# Mutations in a minibinder against an actinomycete response regulator

A phenylalanine in a surface loop is the most distinctive residue of this site on the target, a response regulator transcription factor from Actinomycetes. Flanked by a proline and an arginine, it lies beside a helix bearing both acidic and aliphatic side chains. The starting design, a 75-residue minibinder, meets this surface mainly through its first helix and third strand.

Target sequence: MLDFRGKKALVIEDDDDIRGLLEIVLSQMGFSVTSLATGRAGLESARSARPDLITLDIGLPDINGVAVLRELRIFHDGKVVMLSARGRQGDIDSAMAAGADAYILKPFRAISLKEELAEIIRR

Starting binder: QNKIKKVEATFTMTNKKTGETKTETKTFEADMKDIMKVLVENGFDFVQISGGDFTFQAKKDDDYNILVVLKREYV

The two are predicted to dock like this:
């Protein structure tokens, strides 16, 4: 059940354990995965690799994830999915207005994450 | 120097035939991501993150439903 072979994913997440989990989940979906712990590293990687999917945490240690998203959208038109514990509608609306394709709340279940990511990529 | 990371793994095995459940807890001095990789290599799939805990389930086992809950311990 490898749906996305040939596609590239970039994970930008500072929590080592969540970053490792996302590597596993996205690899199971068939993506070739790069994972990075900072917004700056993520921006550098996105410029060169041009990933088909980026999962982007808001609470990064160096740059707010929404600010990373705004910088990404200067040059990147691939799919960007935000991951956040911030569930206020205002936080969600701000990320979507900045160009996110979806906003997924933490905590999450594997089936929900995979379904949402698959839906985003297919469109 | 470097702090030792500990992971508490709780295995819950439910006998498919009888419904009887056994629970066993083990603690590992290891990174959570390395333990998760070993679980996947041994036929477990990620189920969820909840309350900071990572839940995995055995993909297939003829006799048991096996759940593993991994809990991070910061020292």
């Amino acid at each position: 059940m490898l749906d996305f072979r040939g596609k590239k994913a970039l994970v930008i997440e500072d929590d080592d354990d969540i970053r490792g989990l996302l590597e596993i989940v996205l690899s199971q979906m068939g993506f070739s995965v790069t994972s990075l712990a900072t917004g700056r590293a993520g921006l550098e990687s996105a410029r060169s690799a041009r990933p088909d999917l980026i999962t982007l945490d808001i609470g990064l240690p160096d740059i707010n994830g929404v600010a990373v998203l705004r910088e990404l959208r200067i040059f990147h038109d691939g799919k960007v999915v935000m991951l956040s514990a911030r569930g206020r509608q205002g936080d969600i609306d701000s990320a979507m207005a900045a160009g996110a394709d979806a906003y997924i709340l933490k905590p999450f279940r594997a089936i929900s994450l995979k379904e949402e990511l698959a839906e985003i990529i297919r469109r | 120097q470097n702090k030792i990371k500990k992971v508490e793994a709780t295995f819950t095995m439910t006998n498919k035939k009888t419904g009887e459940t056994k629970t066993e807890t083990k603690t590992f001095e290891a990174d959570m991501k390395d333990i998760m990789k070993v679980l996947v290599e041994n036929g477990f799939d990620f189920v969820q993150i909840s309350g900071g805990d990572f839940t995995f389930q055995a993909k297939k086992d003829d006799d048991y439903n096996i759940l593993v809950v991994l809990k991070r311990e910061y020292v």

All structures and binding outcomes here are computed predictions, not measurements. Each mutant is compared with the parent sequence, the best design up to that point. Mutations are always in the binder, and the residues they contact belong to the target.

## Met32Asn and Phe46Met

Met32, in the first helix, rests on Asp17, while Phe46, in the third strand, lies against Leu21, Phe108 and Ala110. The mutant's predicted affinity decreases sharply. It has no reliable bound model, and either mutation could be responsible.

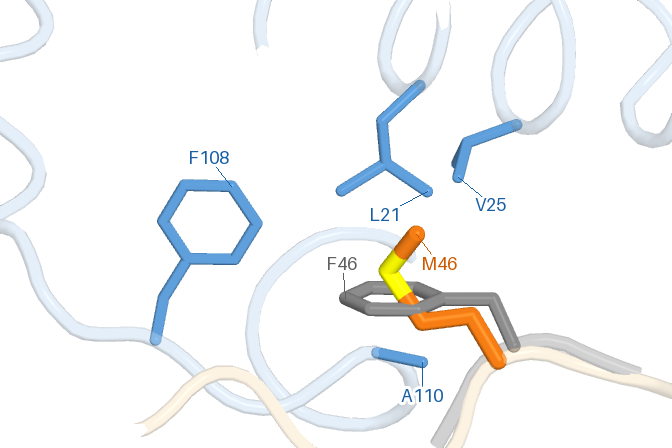
Phe46Met near Leu21, Val25, Phe108 and Ala110, with the old side chain gray, the new one orange and target residues blue. The close-ups each come from a single predicted structure, whose polar contacts are dashed; the discussion ignores those that don't recur across predictions.

## Phe56Ile

Phe56, in the fourth strand, only grazes Leu21. The prediction is that this mutant binds far worse, with no dependable placement on the target. So slight a contact does not explain the loss; the ring may instead support the binder's own core.

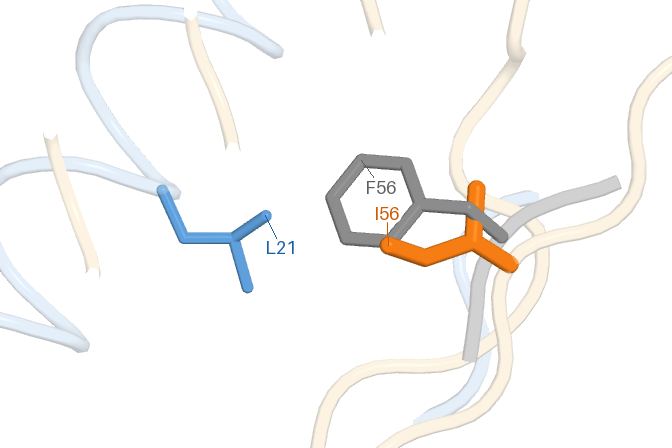
Phe56Ile beside target Leu21.

## Val47Asn and Arg72Gln

Val47 makes a backbone hydrogen bond with Ala110, and Arg72, in the fifth strand, forms salt bridges with Asp15 and Asp17. Modelled affinity turns out much lower, and the binding mode becomes uncertain. Asparagine suits a strand less well than valine, and glutamine lacks arginine's charge, so both may contribute.

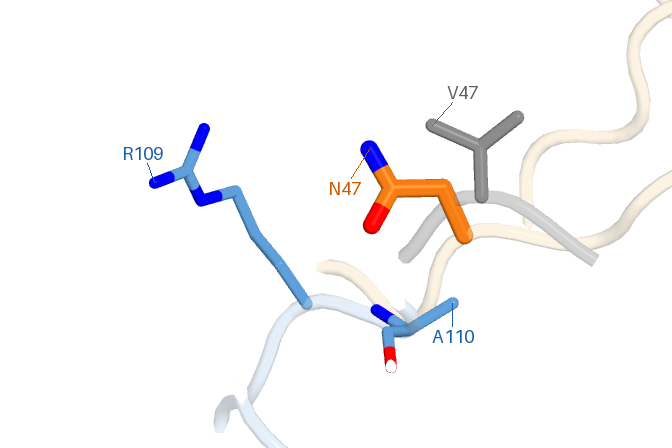
Val47Asn near target Arg109 and Ala110.

## Lys33Asn and Phe46Leu

Lys33 lies over Gly20, and Phe46 spans Leu21, Phe108 and Ala110. Were the binder to take on both mutations, the expected result would be a large loss of binding. No credible complex emerges, and this mutant cannot separate the two effects.

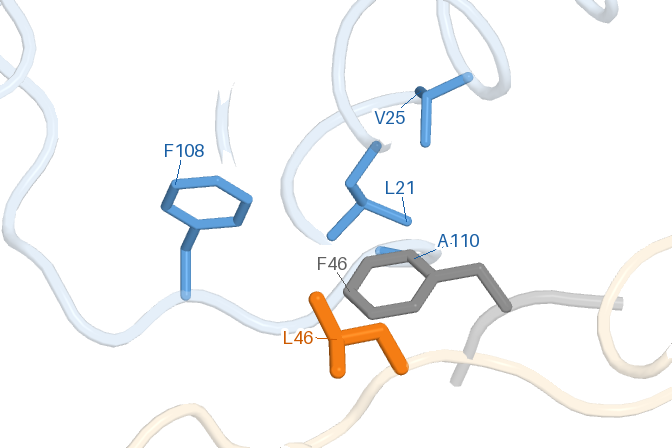
Phe46Leu among target Leu21, Val25, Phe108 and Ala110.

## Phe46Leu

Here only the ring against Leu21, Phe108 and Ala110 is replaced. Predicted affinity falls steeply, leaving no trustworthy pose. Leucine is hydrophobic but smaller and lacks a flat face, so it probably cannot bridge the target's helix and loop as phenylalanine does.

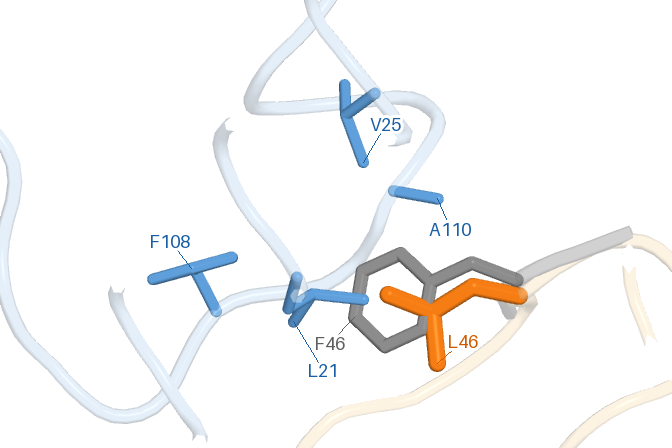
Phe46Leu with target Leu21, Val25, Phe108 and Ala110.

## Ile49Leu

Ile49, in the third strand, contacts Leu21 and Phe108 and pairs its backbone with that of Phe108. This mutant is predicted to bind better, and it becomes the parent sequence. Leu49 keeps both interactions with Phe108 but trades Leu21 for Ile18. Branching one carbon farther from the backbone plausibly fits this hydrophobic patch better.

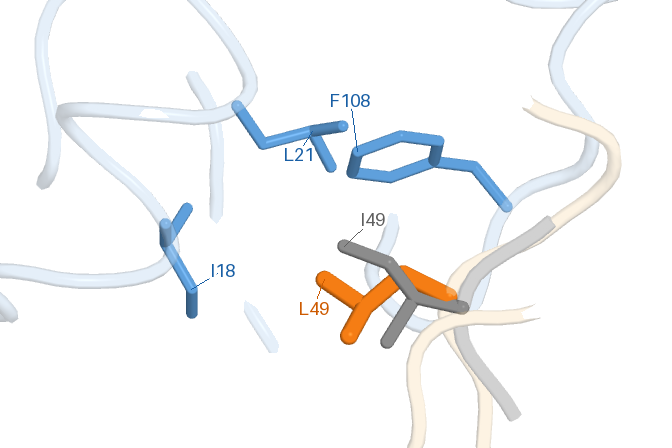
Ile49Leu near target Ile18, Leu21 and Phe108.

## Val47Met

Val47 meets Ala110 through a backbone hydrogen bond. Computed affinity comes out lower. Met47 retains that bond, but Arg72 loses its salt bridge with Asp15 and its packing against Asp17. Valine's β-branch may help hold the strand in shape, although the link to Arg72 is unclear.

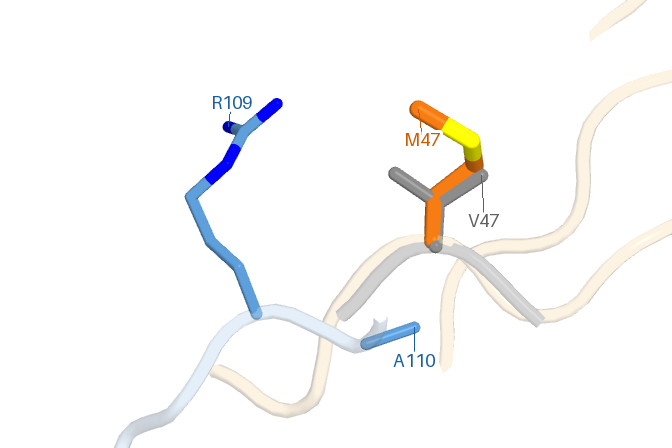
Val47Met beside target Arg109 and Ala110.

## Asp45Glu and Gln48Asn

In the third strand, Asp45 brushes Gln28 and Gln48 lies along Arg109. Together these mutations would leave predicted binding about the same, so the parent sequence stands. Glu45 has no lasting contact, Asn48 only skims Phe108 and Arg109, and Phe46 loses a contact it makes with Val25 in the parent. These contacts appear dispensable.

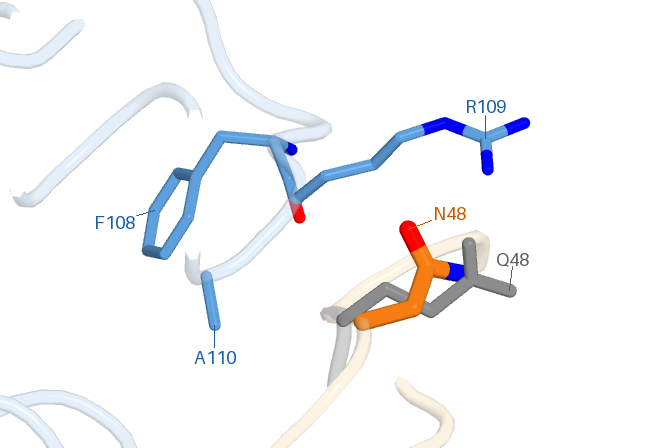
Gln48Asn near target Phe108, Arg109 and Ala110.

## Val47Ala and Leu49Pro

Val47 and Leu49 make the backbone bonds to Ala110 and Phe108, and Leu49 also nestles against Ile18 and Phe108. The mutant's predicted affinity decreases greatly. The binder shifts and both bonds disappear, as do the Lys5 salt bridge with Asp16 and the Met36 contact with Leu21. New hydrogen bonds from Asp45 to the backbones of Ala110 and Ile111 do not compensate. Proline has no amide hydrogen and distorts strands, making it the likelier cause, though alanine may contribute.

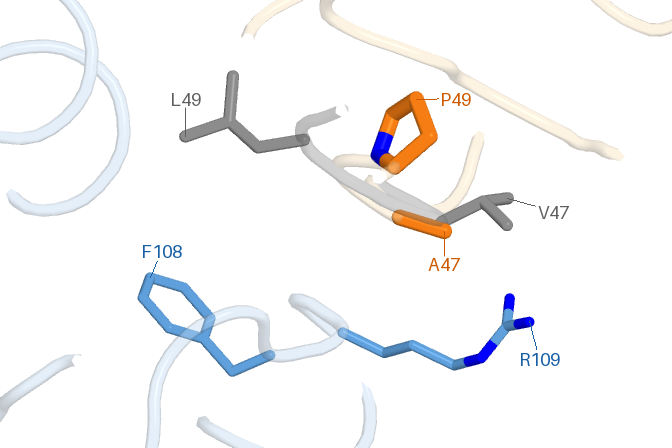
Val47Ala and Leu49Pro near target Phe108 and Arg109.

## Phe46Leu

In the parent carrying Leu49, Phe46 touches Leu21, Val25, Phe108 and Ala110. The model indicates far weaker binding for the mutant, without a settled pose. Leucine at position 49 evidently does not make up for the missing ring.

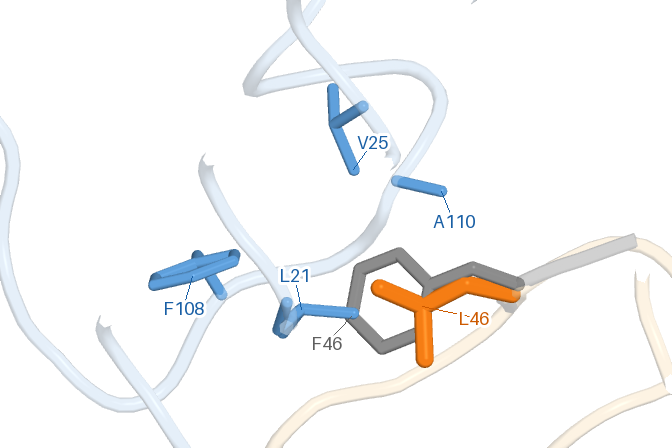
Phe46Leu facing target Leu21, Val25, Phe108 and Ala110.

## Glu41Asp and Ser50Asn

Glu41, in the first helix, has no persistent target contact, and Ser50, in the third strand, just reaches Pro107. Predicted affinity turns out higher, and both mutations enter the parent sequence. Asn50 now packs against Pro107, while Asp41 stays clear of the target. The added packing may explain the gain, but it is not tested alone. The gain comes despite Phe46 leaving Val25 and Arg72 keeping only its salt bridge with Asp17.

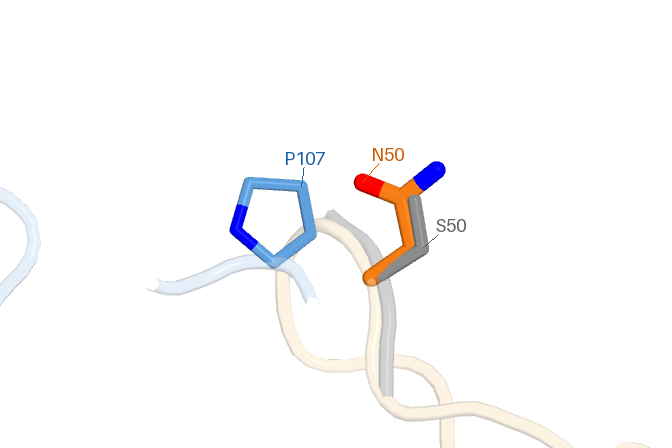
Ser50Asn beside target Pro107.

## Asn50Met and Arg72Tyr

Asn50 sits on Pro107, and Arg72 pairs with Asp17. Adopting both mutations would bring a predicted loss of binding. Met50 still contacts Pro107, and Tyr72 lies against Asp17 with a neutral hydrogen bond in place of the salt bridge. Lys33 also parts from Gly20 and Glu23, and Met36 from Ile24. Losing a positive charge beside an acidic surface is a plausible cause, but Met50 cannot be excluded.

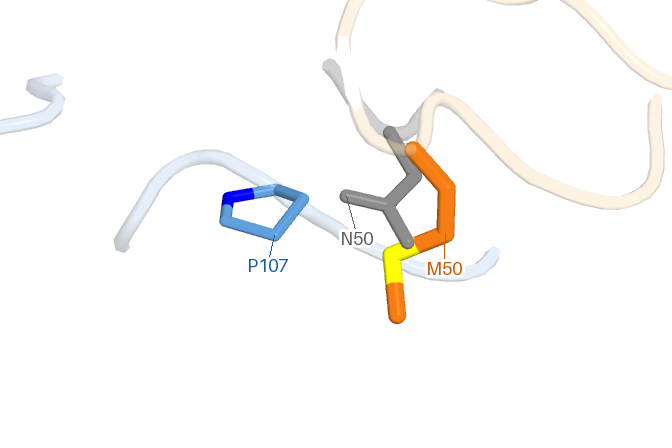
Asn50Met beside target Pro107.

## Met32Glu and Phe46Met

Met32 leans on Asp17, and Phe46 covers Leu21, Phe108 and Ala110. Computed affinity drops sharply, and no convincing complex forms. Glutamate could repel Asp17, and methionine removes the ring, but their shares remain unresolved.

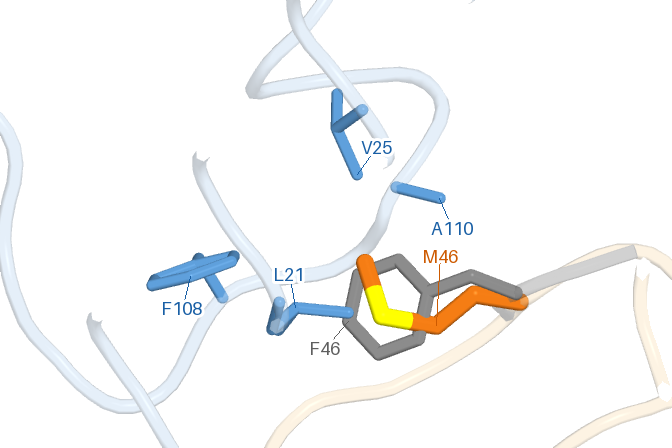
Phe46Met among target Leu21, Val25, Phe108 and Ala110.

## Gln48Glu and Asp53Lys

Gln48 now both packs against Arg109 and hydrogen-bonds to it, whereas Asp53, in the fourth strand, has no stable target contact. The mutant is expected to bind better, and both mutations are carried forward. Glu48 keeps the packing but shows neither a hydrogen bond nor a salt bridge, and Lys53 remains off the interface. The contacts thus do not explain the gain. Longer-range attraction, of Glu48 to Arg109 or of Lys53 to the target's aspartates, is one possibility.

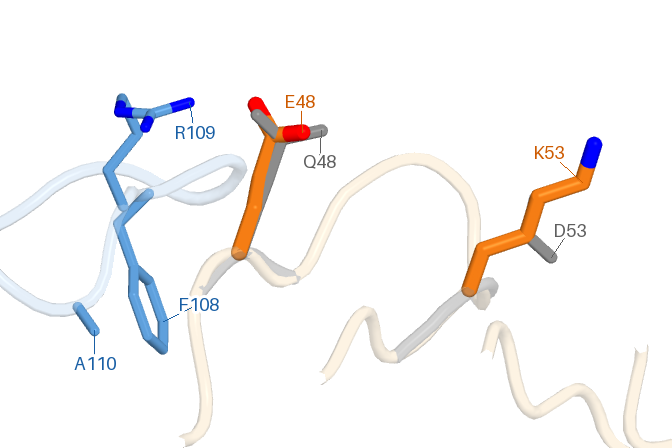
Gln48Glu and Asp53Lys near target Phe108, Arg109 and Ala110.

## Phe46Met

Phe46, still against Leu21, Phe108 and Ala110, is the only residue changed. Modelled affinity proves much lower, with no well-defined pose. Flexible methionine serves no better than leucine, suggesting that this spot needs the ring's size and shape as well as its hydrophobicity.

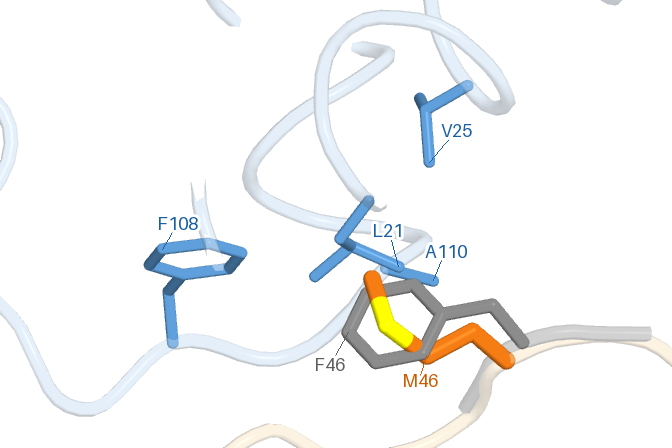
Phe46Met with target Leu21, Val25, Phe108 and Ala110.

## Leu49Arg and Phe54Glu

Leu49 contacts Ile18 and Phe108, and Phe54, in the fourth strand, covers Asp17, Ile18 and Leu21. The pair would cause a large predicted loss of binding, and the binder cannot be placed reliably. Both mutations put charge on a hydrophobic patch, where shedding water is probably costly, and Glu54 may also repel Asp17.

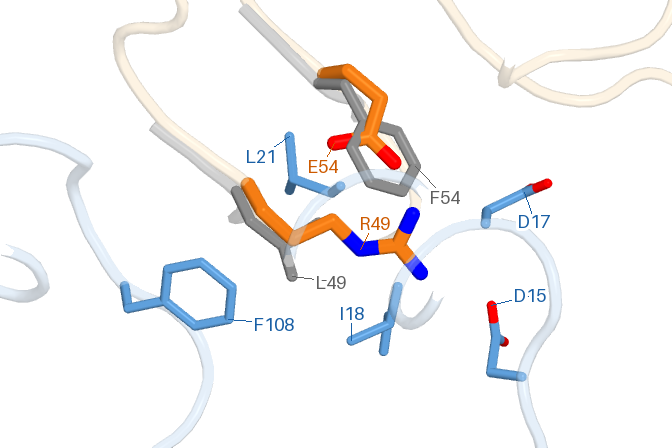
Leu49Arg and Phe54Glu near target Asp15, Asp17, Ile18, Leu21 and Phe108.

## Met36Tyr and Phe46Leu

Met36, in the first helix, rests on Leu21 and Ile24, while Phe46 adjoins Leu21, Phe108 and Ala110. Predicted affinity decreases steeply, and the pose is unresolved. Phe46Leu alone does as much in earlier parents, so this shows only that a ring at position 36 offers no rescue.

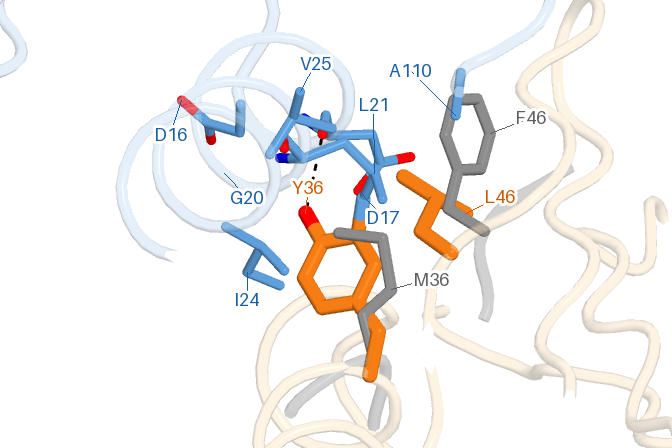
Met36Tyr and Phe46Leu near target Gly20, Leu21, Ile24, Val25 and Ala110.

## Phe46Leu and Asn50Thr

Phe46 contacts Leu21, Phe108 and Ala110, and Asn50 contacts Pro107. The mutant is predicted to bind far worse and lacks a dependable bound model. Losing the ring is probably sufficient, so little can be inferred about threonine.

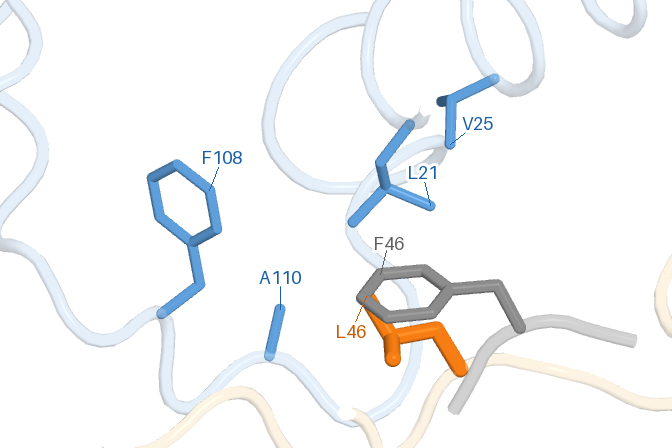
Phe46Leu against target Leu21, Val25, Phe108 and Ala110.

## The final design

The best design carries Glu41Asp, Gln48Glu, Ile49Leu, Ser50Asn and Asp53Lys. It is predicted to bind far better than the starting design, with a confidently modelled interface.

Final binder: QNKIKKVEATFTMTNKKTGETKTETKTFEADMKDIMKVLVDNGFDFVELNGGKFTFQAKKDDDYNILVVLKREYV

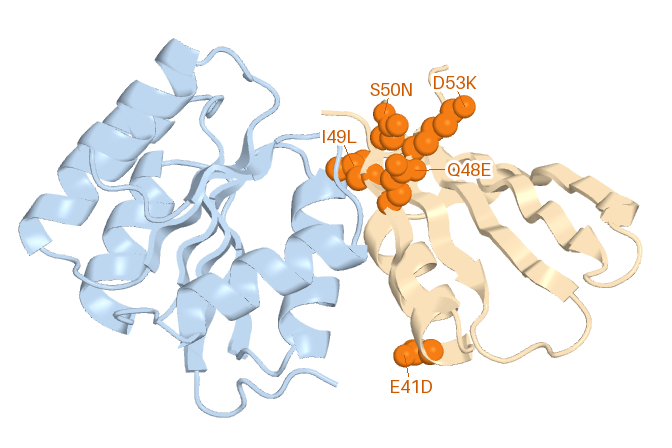
The final complex, with the target pale blue, the binder pale orange and side chains that differ from the start as orange spheres.

## What the target wants from a binder

The predictions favor a hydrophobic center over target Ile18, Leu21 and Phe108. In the binder, this means phenylalanine at position 46 and leucine rather than isoleucine at 49, with Phe54 and Met36 alongside and Phe56 probably supporting the fold. They also favor an intact third strand, with Val47 and Leu49 bonded to the backbones of target Ala110 and Phe108.

At the rim, the favored design sets Asn50 against target Pro107 and Glu48 against Arg109, although each arrives with a second mutation. Binder Lys5, Lys33 and Arg72 pair with the acidic Asp16, Glu23 and Asp17, respectively.

Taken singly, leucine or methionine at 46, methionine at 47 and isoleucine at 56 are disfavored. Paired mutations further suggest avoiding proline in the third strand, charged residues at 49 and 54, and loss of the positive charge at 72.